The target is a DUF4296 domain-containing protein from unclassified Pelagibacteraceae.

Target sequence: MRKIFLLILVFFYNNLFAYNEDEIICVATYELAIDFFIQMKDEKTSQDIFLRKQELLNKYEEGHFPSEDIEFMRTEIHYAWSNNFDFLPPILENCIKNVK

Starting minibinder: MEKSAEEIIDELIRDAAERILKKKGIDNEEILEELIEELKEEVKNKSGIDGPFDFIREKLKKRRKKYKK

A model of the two together, with the target as the first chain:
């Protein structure tokens, strides 16, 4: 009985503090957009996107980032964008408008 | 912030249109502006369900299933 109760608590704790997929995708998308606008020498736009990224990250305790998932998404989105130049805009728009 | 979300997205769309035409060897302002408007419409259509975001979400879900167990 005590072991079952501890399993339930661990299960709830993990589910309450896990990043959802949309937030992971948007952190990666913002990182790519920041890099793009830095390369374009548009520091104001890159800073605006950085603040949006930080708002998503600030929802969670420091050190609980799913860094491997973020890196995976960054790689996948960058690859798709390299093969199709209009791939990034609809993802970034969805992030800005719908993912908080 | 100085730029709206629409302005940020429009800059990415202009860059995409310029790269597409450069790859095709086309240097024509009227064709560029037409392509920009076509891409703006496509982004609106692709920002919903079954677009690039959904495609990427499914890739992440598959990765997470693999590493859950």
């Amino acid at each position: 009985m005590r072991k079952i109760f501890l399993l339930i608590l661990v299960f709830f704790y993990n589910n309450l503090f896990a990043y959802n997929e949309d937030e992971i995708i948007c952190v990666a998308t913002y990182e790519l957009a920041i890099d793009f606008f830095i390369q374009m020498k548009d520091e104001k736009t890159s800073q605006d996107i950085f603040l949006r990224k930080q708002e998503l990250l600030n929802k969670y305790e420091e050190g609980h980032f799913p860094s491997e998932d973020i890196e995976f998404m960054r790689t996948e989105i960058h690859y798709a964008w390299s093969n199709n130049f209009d791939f990034l805009p609809p993802i970034l728009e969805n992030c800005i408008k719908n993912v908080k | 912030m100085e730029k709206s979300a629409e302005e940020i997205i429009d800059e990415l769309i202009r860059d995409a249109a310029e790269r597409i035409l450069k790859k095709k060897g086309i240097d024509n302002e009227e064709i560029l502006e037409e392509l920009i408007e076509e891409l703006k419409e496509e982004v609106k259509n692709k920002s919903g369900i079954d677009g690039p975001f959904d495609f990427i979400r499914e890739k992440l879900k598959k990765r997470r299933k693999k590493y859950k167990k």

All structures here were computed, not measured, and every change in binding reflects a prediction for that variant's interface.

## Step 1: positions 3 and 15

The first replacements were lysine 3 to methionine and aspartate 15 to lysine. Near the binder's N-terminus, Lys3 had formed a salt bridge with target Asp42 and a hydrogen bond to Thr45; in helix 1, Asp15 had rested against target Phe36. The pair was predicted to favor binding, and this design became the template.

Met3 lay along target Thr45 and Asp48, its backbone hydrogen-bonding to Asp48 and Arg52. Lys15 reached across target Phe36, Phe37 and Met40 to Asp42. A long, positive side chain plausibly suited this greasy patch with its acidic edge, though either replacement could have supplied the gain.

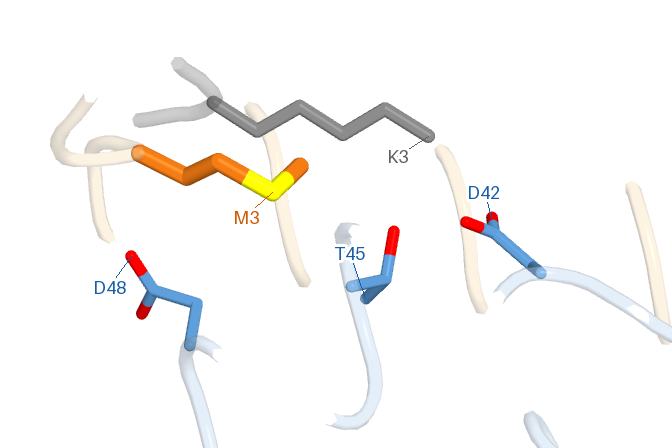
Lysine 3 to methionine beside target Asp42, Thr45 and Asp48, with the old side chain gray, the new one orange and target residues blue. Each close-up shows one of several predicted models, with close polar atoms joined by dashes; the discussion ignores those that don't recur across predictions.

## Step 2: positions 20 and 60

Next came isoleucine 20 to threonine and leucine 60 to arginine. Ile20 had only grazed target Phe85, while Leu60, in helix 3, sat among target Glu21, Ile24, Ile25, Asp69 and Met73. Relative to the template, the predicted association weakened sharply.

Thr20 touched Phe85. Arg60 formed salt bridges with Glu21 and Asp69 but left both isoleucines, and the binder's Pro52 and Ile56 lost target Phe87. The added charge pairing may have been poor compensation for the hydrophobic packing.

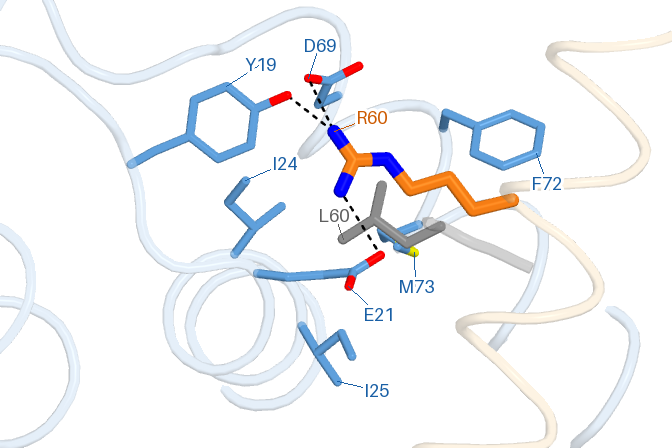
Leucine 60 to arginine among target Glu21, Ile24, Ile25, Asp69 and Met73.

## Step 3: positions 57 and 64

Helix 3 received arginine 57 to lysine and arginine 64 to phenylalanine. Arg57 had paired with target Asp22, and Arg64 with Glu21 and Asp69. Computed binding came out about equal to the template's.

Lys57 preserved its salt bridge, while Phe64 lay against target Glu21, Ile24 and Asp69. The ring's packing may have offset the lost charge.

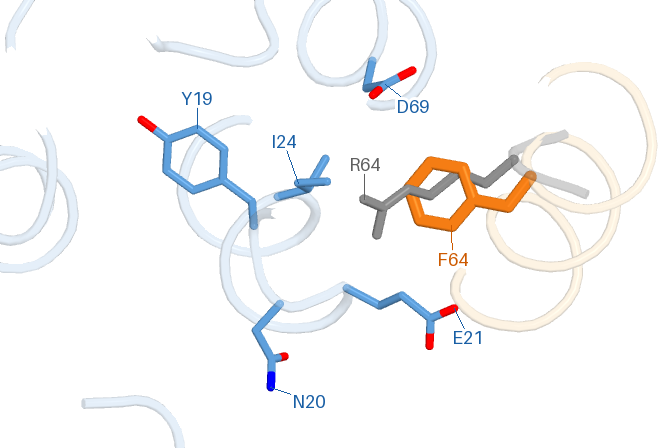
Arginine 64 to phenylalanine near target Glu21, Ile24 and Asp69.

## Step 4: positions 12 and 52

This step combined leucine 12 to methionine with proline 52 to serine. Leu12 had nestled among target Phe36, Phe37, Leu88 and Pro89; Pro52, opening helix 3, met target Phe87, Pro90 and Ile91. As modeled, the pair appeared to leave binding unaffected.

Met12 kept those hydrophobic neighbors and added target Ala33 and Leu92. Ser52 lost Pro90 but hydrogen-bonded to the Phe87 backbone, apparently a fair exchange.

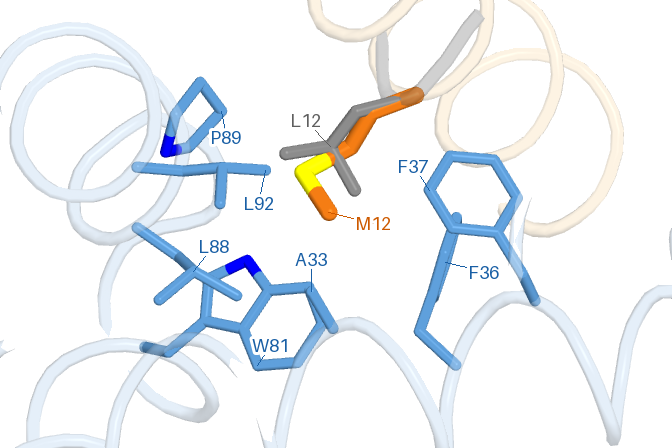
Leucine 12 to methionine among target Ala33, Phe36, Phe37, Leu88 and Leu92.

## Step 5: positions 52 and 53

Proline 52 to lysine was paired with phenylalanine 53 to histidine. Beside the proline's site on target Phe87, Pro90 and Ile91, Phe53 had filled a space lined by target Asp22, Ile25, Cys26, Ile91 and Asn94. The prediction classed this variant as affinity-reducing.

Lys52 traded Pro90 for target Asp86. His53 hydrogen-bonded to Asp22 and Asn94 but gave up Cys26 and Ile91. Both moved toward polar partners, probably at the expense of buried nonpolar surface.

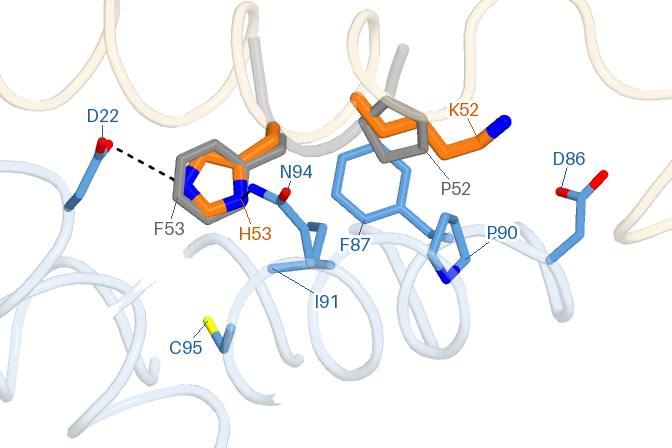
Phenylalanine 53 to histidine and proline 52 to lysine near target Asp22, Phe87, Ile91 and Asn94.

## Step 6: positions 5 and 39

Here the replacements were alanine 5 to isoleucine and leucine 39 to alanine. Ala5 had touched target Ile96 and Lys97, and Leu39, in helix 2, target Phe85. The model estimated essentially no change in binding.

Both new residues kept the same partners, suggesting that side-chain size mattered little at either position.

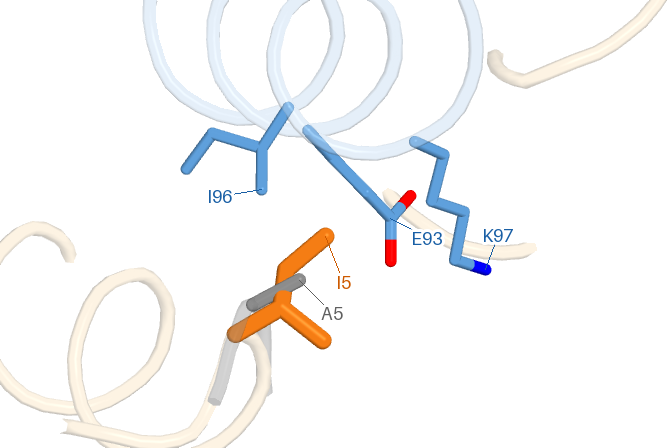
Alanine 5 to isoleucine beside target Ile96 and Lys97.

## Step 7: positions 3 and 19

Methionine 3 to arginine came with arginine 19 to threonine. Met3 had lain along target Thr45 and Asp48, and Arg19, in helix 1, against target Met40. Together the replacements were predicted to disfavor binding.

Arg3 retained the backbone hydrogen bonds and gained one to Thr45, but lost methionine's packing. Thr19, presumably too short, made no lasting contact. Either loss could have been responsible.

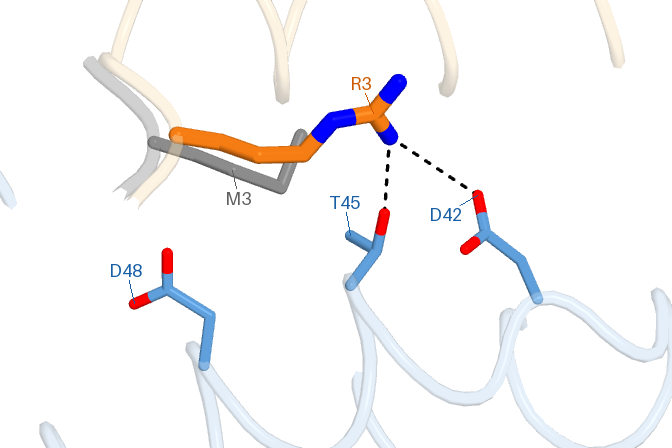
Methionine 3 to arginine near target Asp42, Thr45 and Asp48.

## Step 8: positions 55 and 63

Helix 3 took phenylalanine 55 to leucine and arginine 63 to histidine. Phe55 had leaned on target Phe87; Arg63 had paired with target Asp69 and rested on Phe72. The computed association was about unchanged from the template's.

Leu55 fell out of steady contact, suggesting that the ring had been dispensable. His63 stayed on Phe72 and hydrogen-bonded to target Glu68, perhaps making up for the salt bridge.

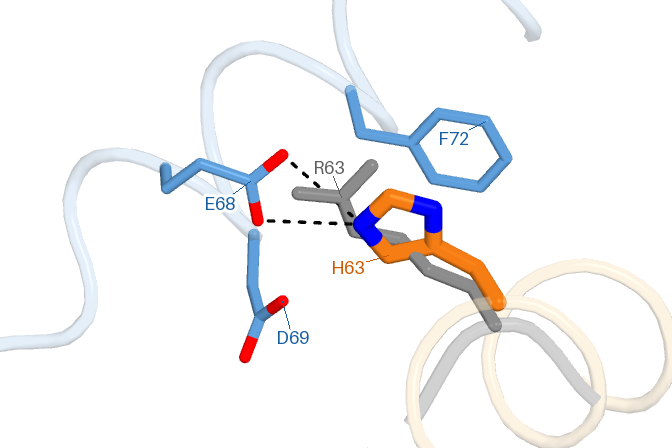
Arginine 63 to histidine beside target Glu68, Asp69 and Phe72.

## Step 9: positions 46 and 64

The replacements were lysine 46 to leucine and arginine 64 to tyrosine. Lys46, ending helix 2, had formed a salt bridge with target Asp86, as Arg64 had with Glu21 and Asp69. Predicted binding came out weaker than the template's.

Leu46 touched Asp86 and target Pro90, and Tyr64 hydrogen-bonded to Asp69, but neither offered a positive charge. Since an aromatic at 64 had been tolerated in step 3, losing Lys46 seemed the likelier cause, although it was not tested alone.

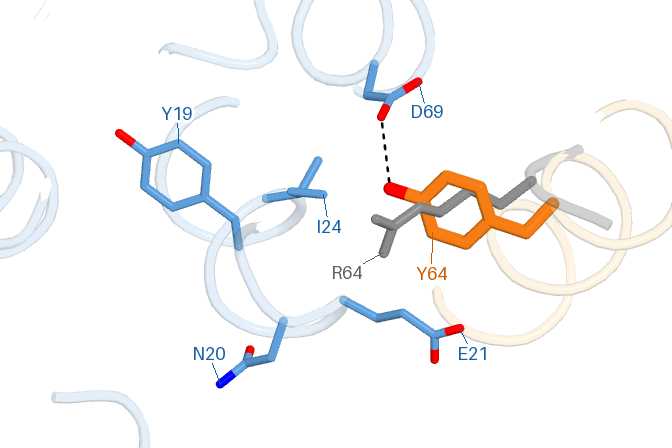
Arginine 64 to tyrosine near target Glu21 and Asp69.

## Step 10: positions 3 and 8

This step joined methionine 3 to phenylalanine and isoleucine 8 to valine. Met3 had gripped target Asp48 and Arg52 through its backbone, while Ile8, in helix 1, contacted target Ile49, Arg52 and Ile96. The modeled pair appeared to impair binding.

Phe3 took up Ile8's former partners, and Val8 kept only Ile96. The backbone hydrogen bonds at position 3 disappeared, so accommodating the ring may have pulled the N-terminus off its anchor.

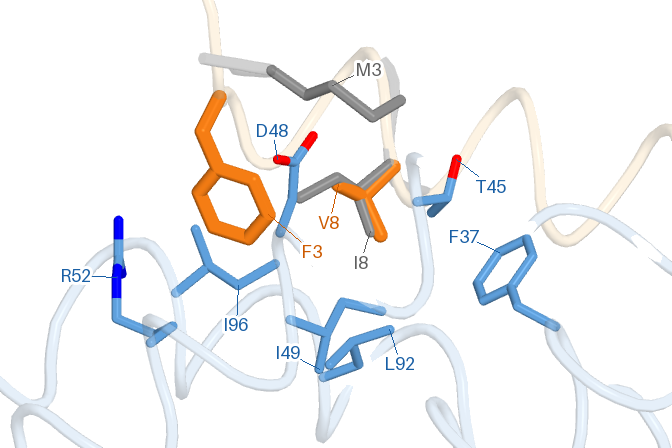
Methionine 3 to phenylalanine and isoleucine 8 to valine near target Asp48, Ile49, Arg52 and Ile96.

## Step 11: positions 8 and 9

Isoleucine 8 to valine returned, now with isoleucine 9 to valine. Ile8 had met target Ile49, Arg52 and Ile96, and Ile9 target Pro89, Leu92 and Glu93. The variant was predicted to be affinity-neutral.

Val8 held Ile49 and Ile96, Val9 held only Glu93, and the binder's Ile13 picked up Pro89. That valine was tolerated at 8 pointed toward Phe3 as the difficulty in step 10.

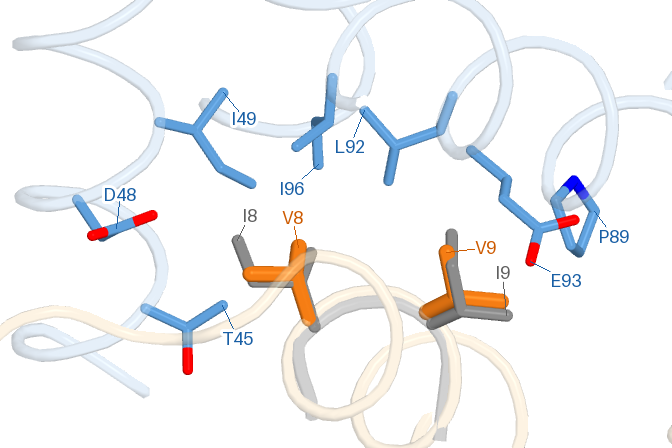
Isoleucines 8 and 9 to valine near target Ile49, Pro89, Glu93 and Ile96.

## Step 12: positions 1 and 47

Two loop positions changed, methionine 1 to serine and serine 47 to arginine. Met1 had scarcely reached target Asp48, and Ser47 had only brushed target Glu93. The model estimated that the pair boosted binding, and this design became the new template.

Ser1 settled against target Arg52, and Arg47 formed a salt bridge with Glu93. Reaching a nearby carboxylate without sacrificing existing packing was an attractive explanation, but the two contributions were not separated.

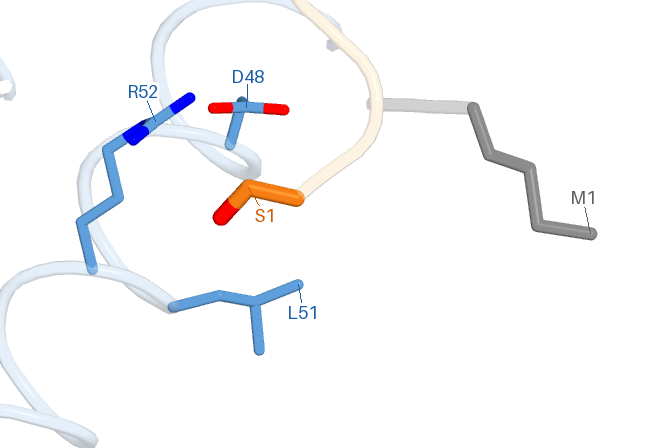
Methionine 1 to serine near target Asp48, Leu51 and Arg52, with the old binder laid onto the new pose.

## Step 13: positions 9 and 66

Isoleucine 9 to valine was now combined with lysine 66 to leucine. Ile9 had contacted target Pro89, Leu92 and Glu93; Lys66, late in helix 3, had no steady partner. The predicted influence on binding was neutral.

Val9 again kept only Glu93, and Leu66 stayed clear of the target. Isoleucine's extra reach evidently added little.

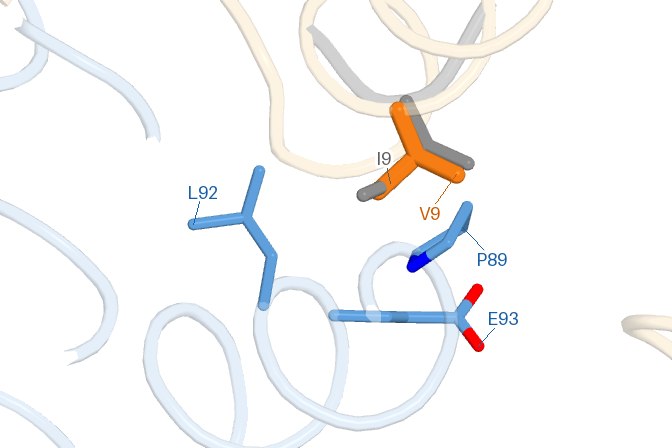
Isoleucine 9 to valine beside target Pro89, Leu92 and Glu93.

## Step 14: positions 15 and 56

Next were lysine 15 to tryptophan and isoleucine 56 to tryptophan. Lys15 had spanned target Phe36, Met40 and Asp42, while Ile56 sat among target Ile25, Met73, Glu76, Ile77 and Phe87. Relative to the template, the modeled association was far weaker.

Trp15 added target Phe37 and hydrogen-bonded to Asp42. Trp56 reached target Ala80 and Ile91 but lost Phe87, and the binder's Leu12 lost target Trp81 and Leu88. The bulky rings may have disturbed the seating of the helices.

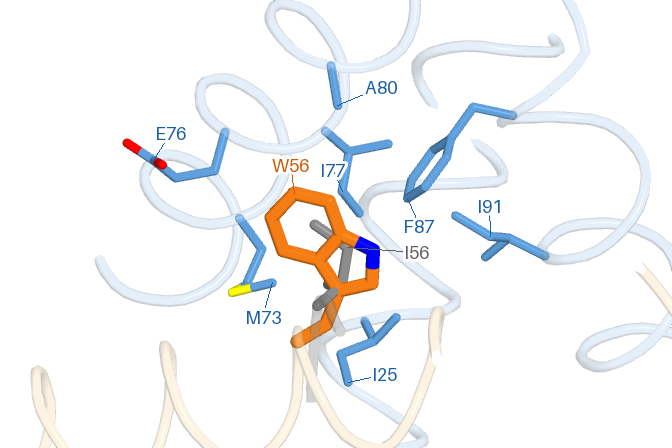
Isoleucine 56 to tryptophan among target Ile25, Met73, Ile77, Ala80 and Phe87.

## Step 15: positions 9 and 63

Isoleucine 9 to tryptophan accompanied arginine 63 to asparagine. Ile9 had lain against target Pro89, Leu92 and Glu93, and Arg63 against target Asp69 and Phe72. Computed binding came out much weaker than the template's.

Trp9 lost Leu92, and the binder's Ile13 and Ile20 left target Pro89 and Phe85, suggesting that the ring shifted helix 1. Asn63 kept only Phe72 and, unlike histidine earlier, found no acidic partner.

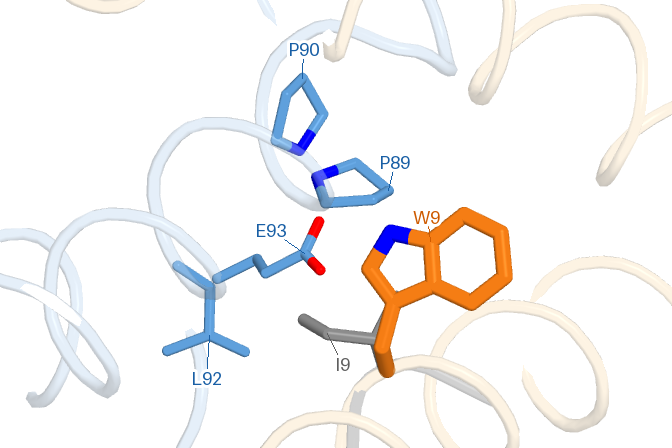
Isoleucine 9 to tryptophan near target Pro89, Leu92 and Glu93.

## Step 16: positions 52 and 64

The replacements were proline 52 to valine and arginine 64 to threonine. Pro52 had contacted target Phe87, Pro90 and Ile91; Arg64 had engaged target Glu21, Asp69 and the Tyr19 backbone. As modeled, the pair appeared to impair binding severely.

Val52 lost Pro90 without the hydrogen bond serine had supplied. Thr64 lost steady contact altogether, whereas the larger aromatics had still reached the target. Helix 3 may thus have loosened at both ends.

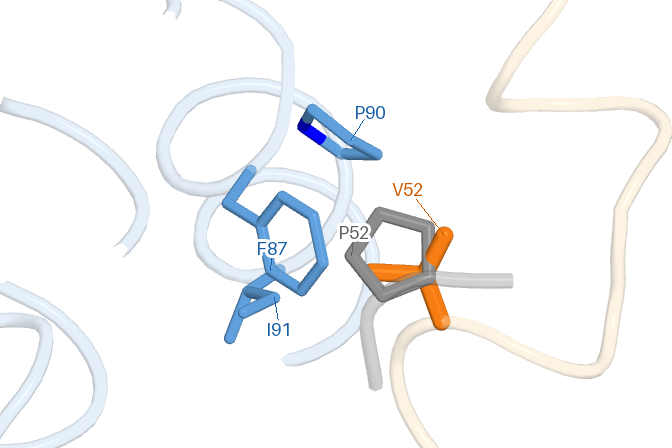
Proline 52 to valine beside target Phe87, Pro90 and Ile91.

## Step 17: positions 15 and 63

Lysine 15 to isoleucine came with arginine 63 to glutamine. Lys15 had reached past target Phe36 and Met40 to Asp42, and Arg63 past Phe72 to Asp69. The prediction classed the pair as affinity-reducing.

Ile15 covered target Phe36, Phe37 and Met40 but not Asp42, and Gln63 retained only Phe72. Each kept nonpolar contact while abandoning an aspartate, which probably accounted for the decline.

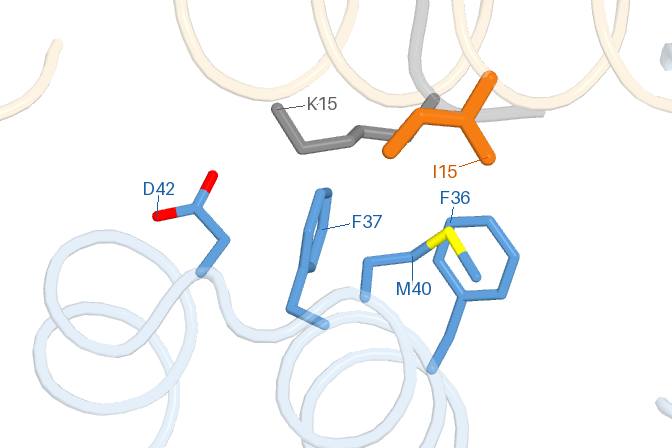
Lysine 15 to isoleucine near target Phe36, Phe37, Met40 and Asp42.

## What the target wants

The best design was the template from step 12, carrying methionine 1 to serine, lysine 3 to methionine, aspartate 15 to lysine and serine 47 to arginine. It was predicted to bind far better than the starting design, with a confidently modeled interface.

Final sequence: SEMSAEEIIDELIRKAAERILKKKGIDNEEILEELIEELKEEVKNKRGIDGPFDFIREKLKKRRKKYKK

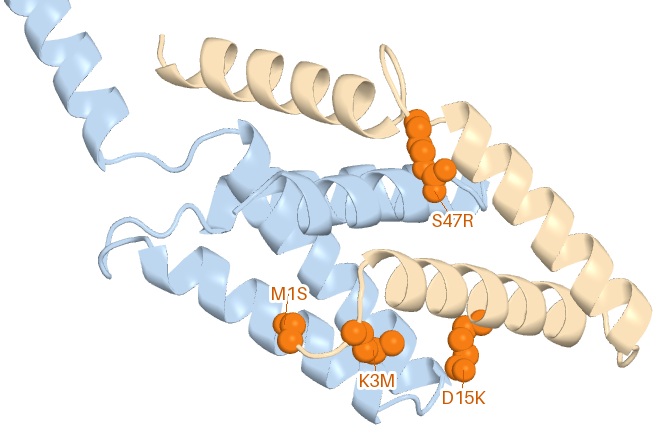
The final complex, with the target pale blue, the binder pale orange and side chains that differ from the start as orange spheres.

The predictions favored a closely fitted hydrophobic core, with the binder's Leu12 against target Phe36 and Phe37, and its Pro52, Phe53, Ile56 and Leu60 along the surface formed by target Ile24, Ile25, Met73, Phe87 and Ile91. Methionine suited position 3, where the backbone bonded to target Asp48 and Arg52. Around this core they favored long, positive side chains, with binder Lys15, Lys46, Arg47, Arg57, Arg63 and Arg64 facing target Asp42, Asp86, Glu93, Asp22, Asp69 and Glu21, respectively.

Binder positions 5, 8, 39, 55 and 66 tolerated nonpolar alternatives, as did 9 with valine and 12 with methionine. Serine at 52, lysine at 57, histidine at 63 and phenylalanine at 64 were also accepted. Because replacements always came in pairs, the warnings remain inferences, but the predictions argued against tryptophan at 9, 15 or 56, polar residues at 53 or 60, and shortening or neutralizing a basic side chain without providing another useful contact.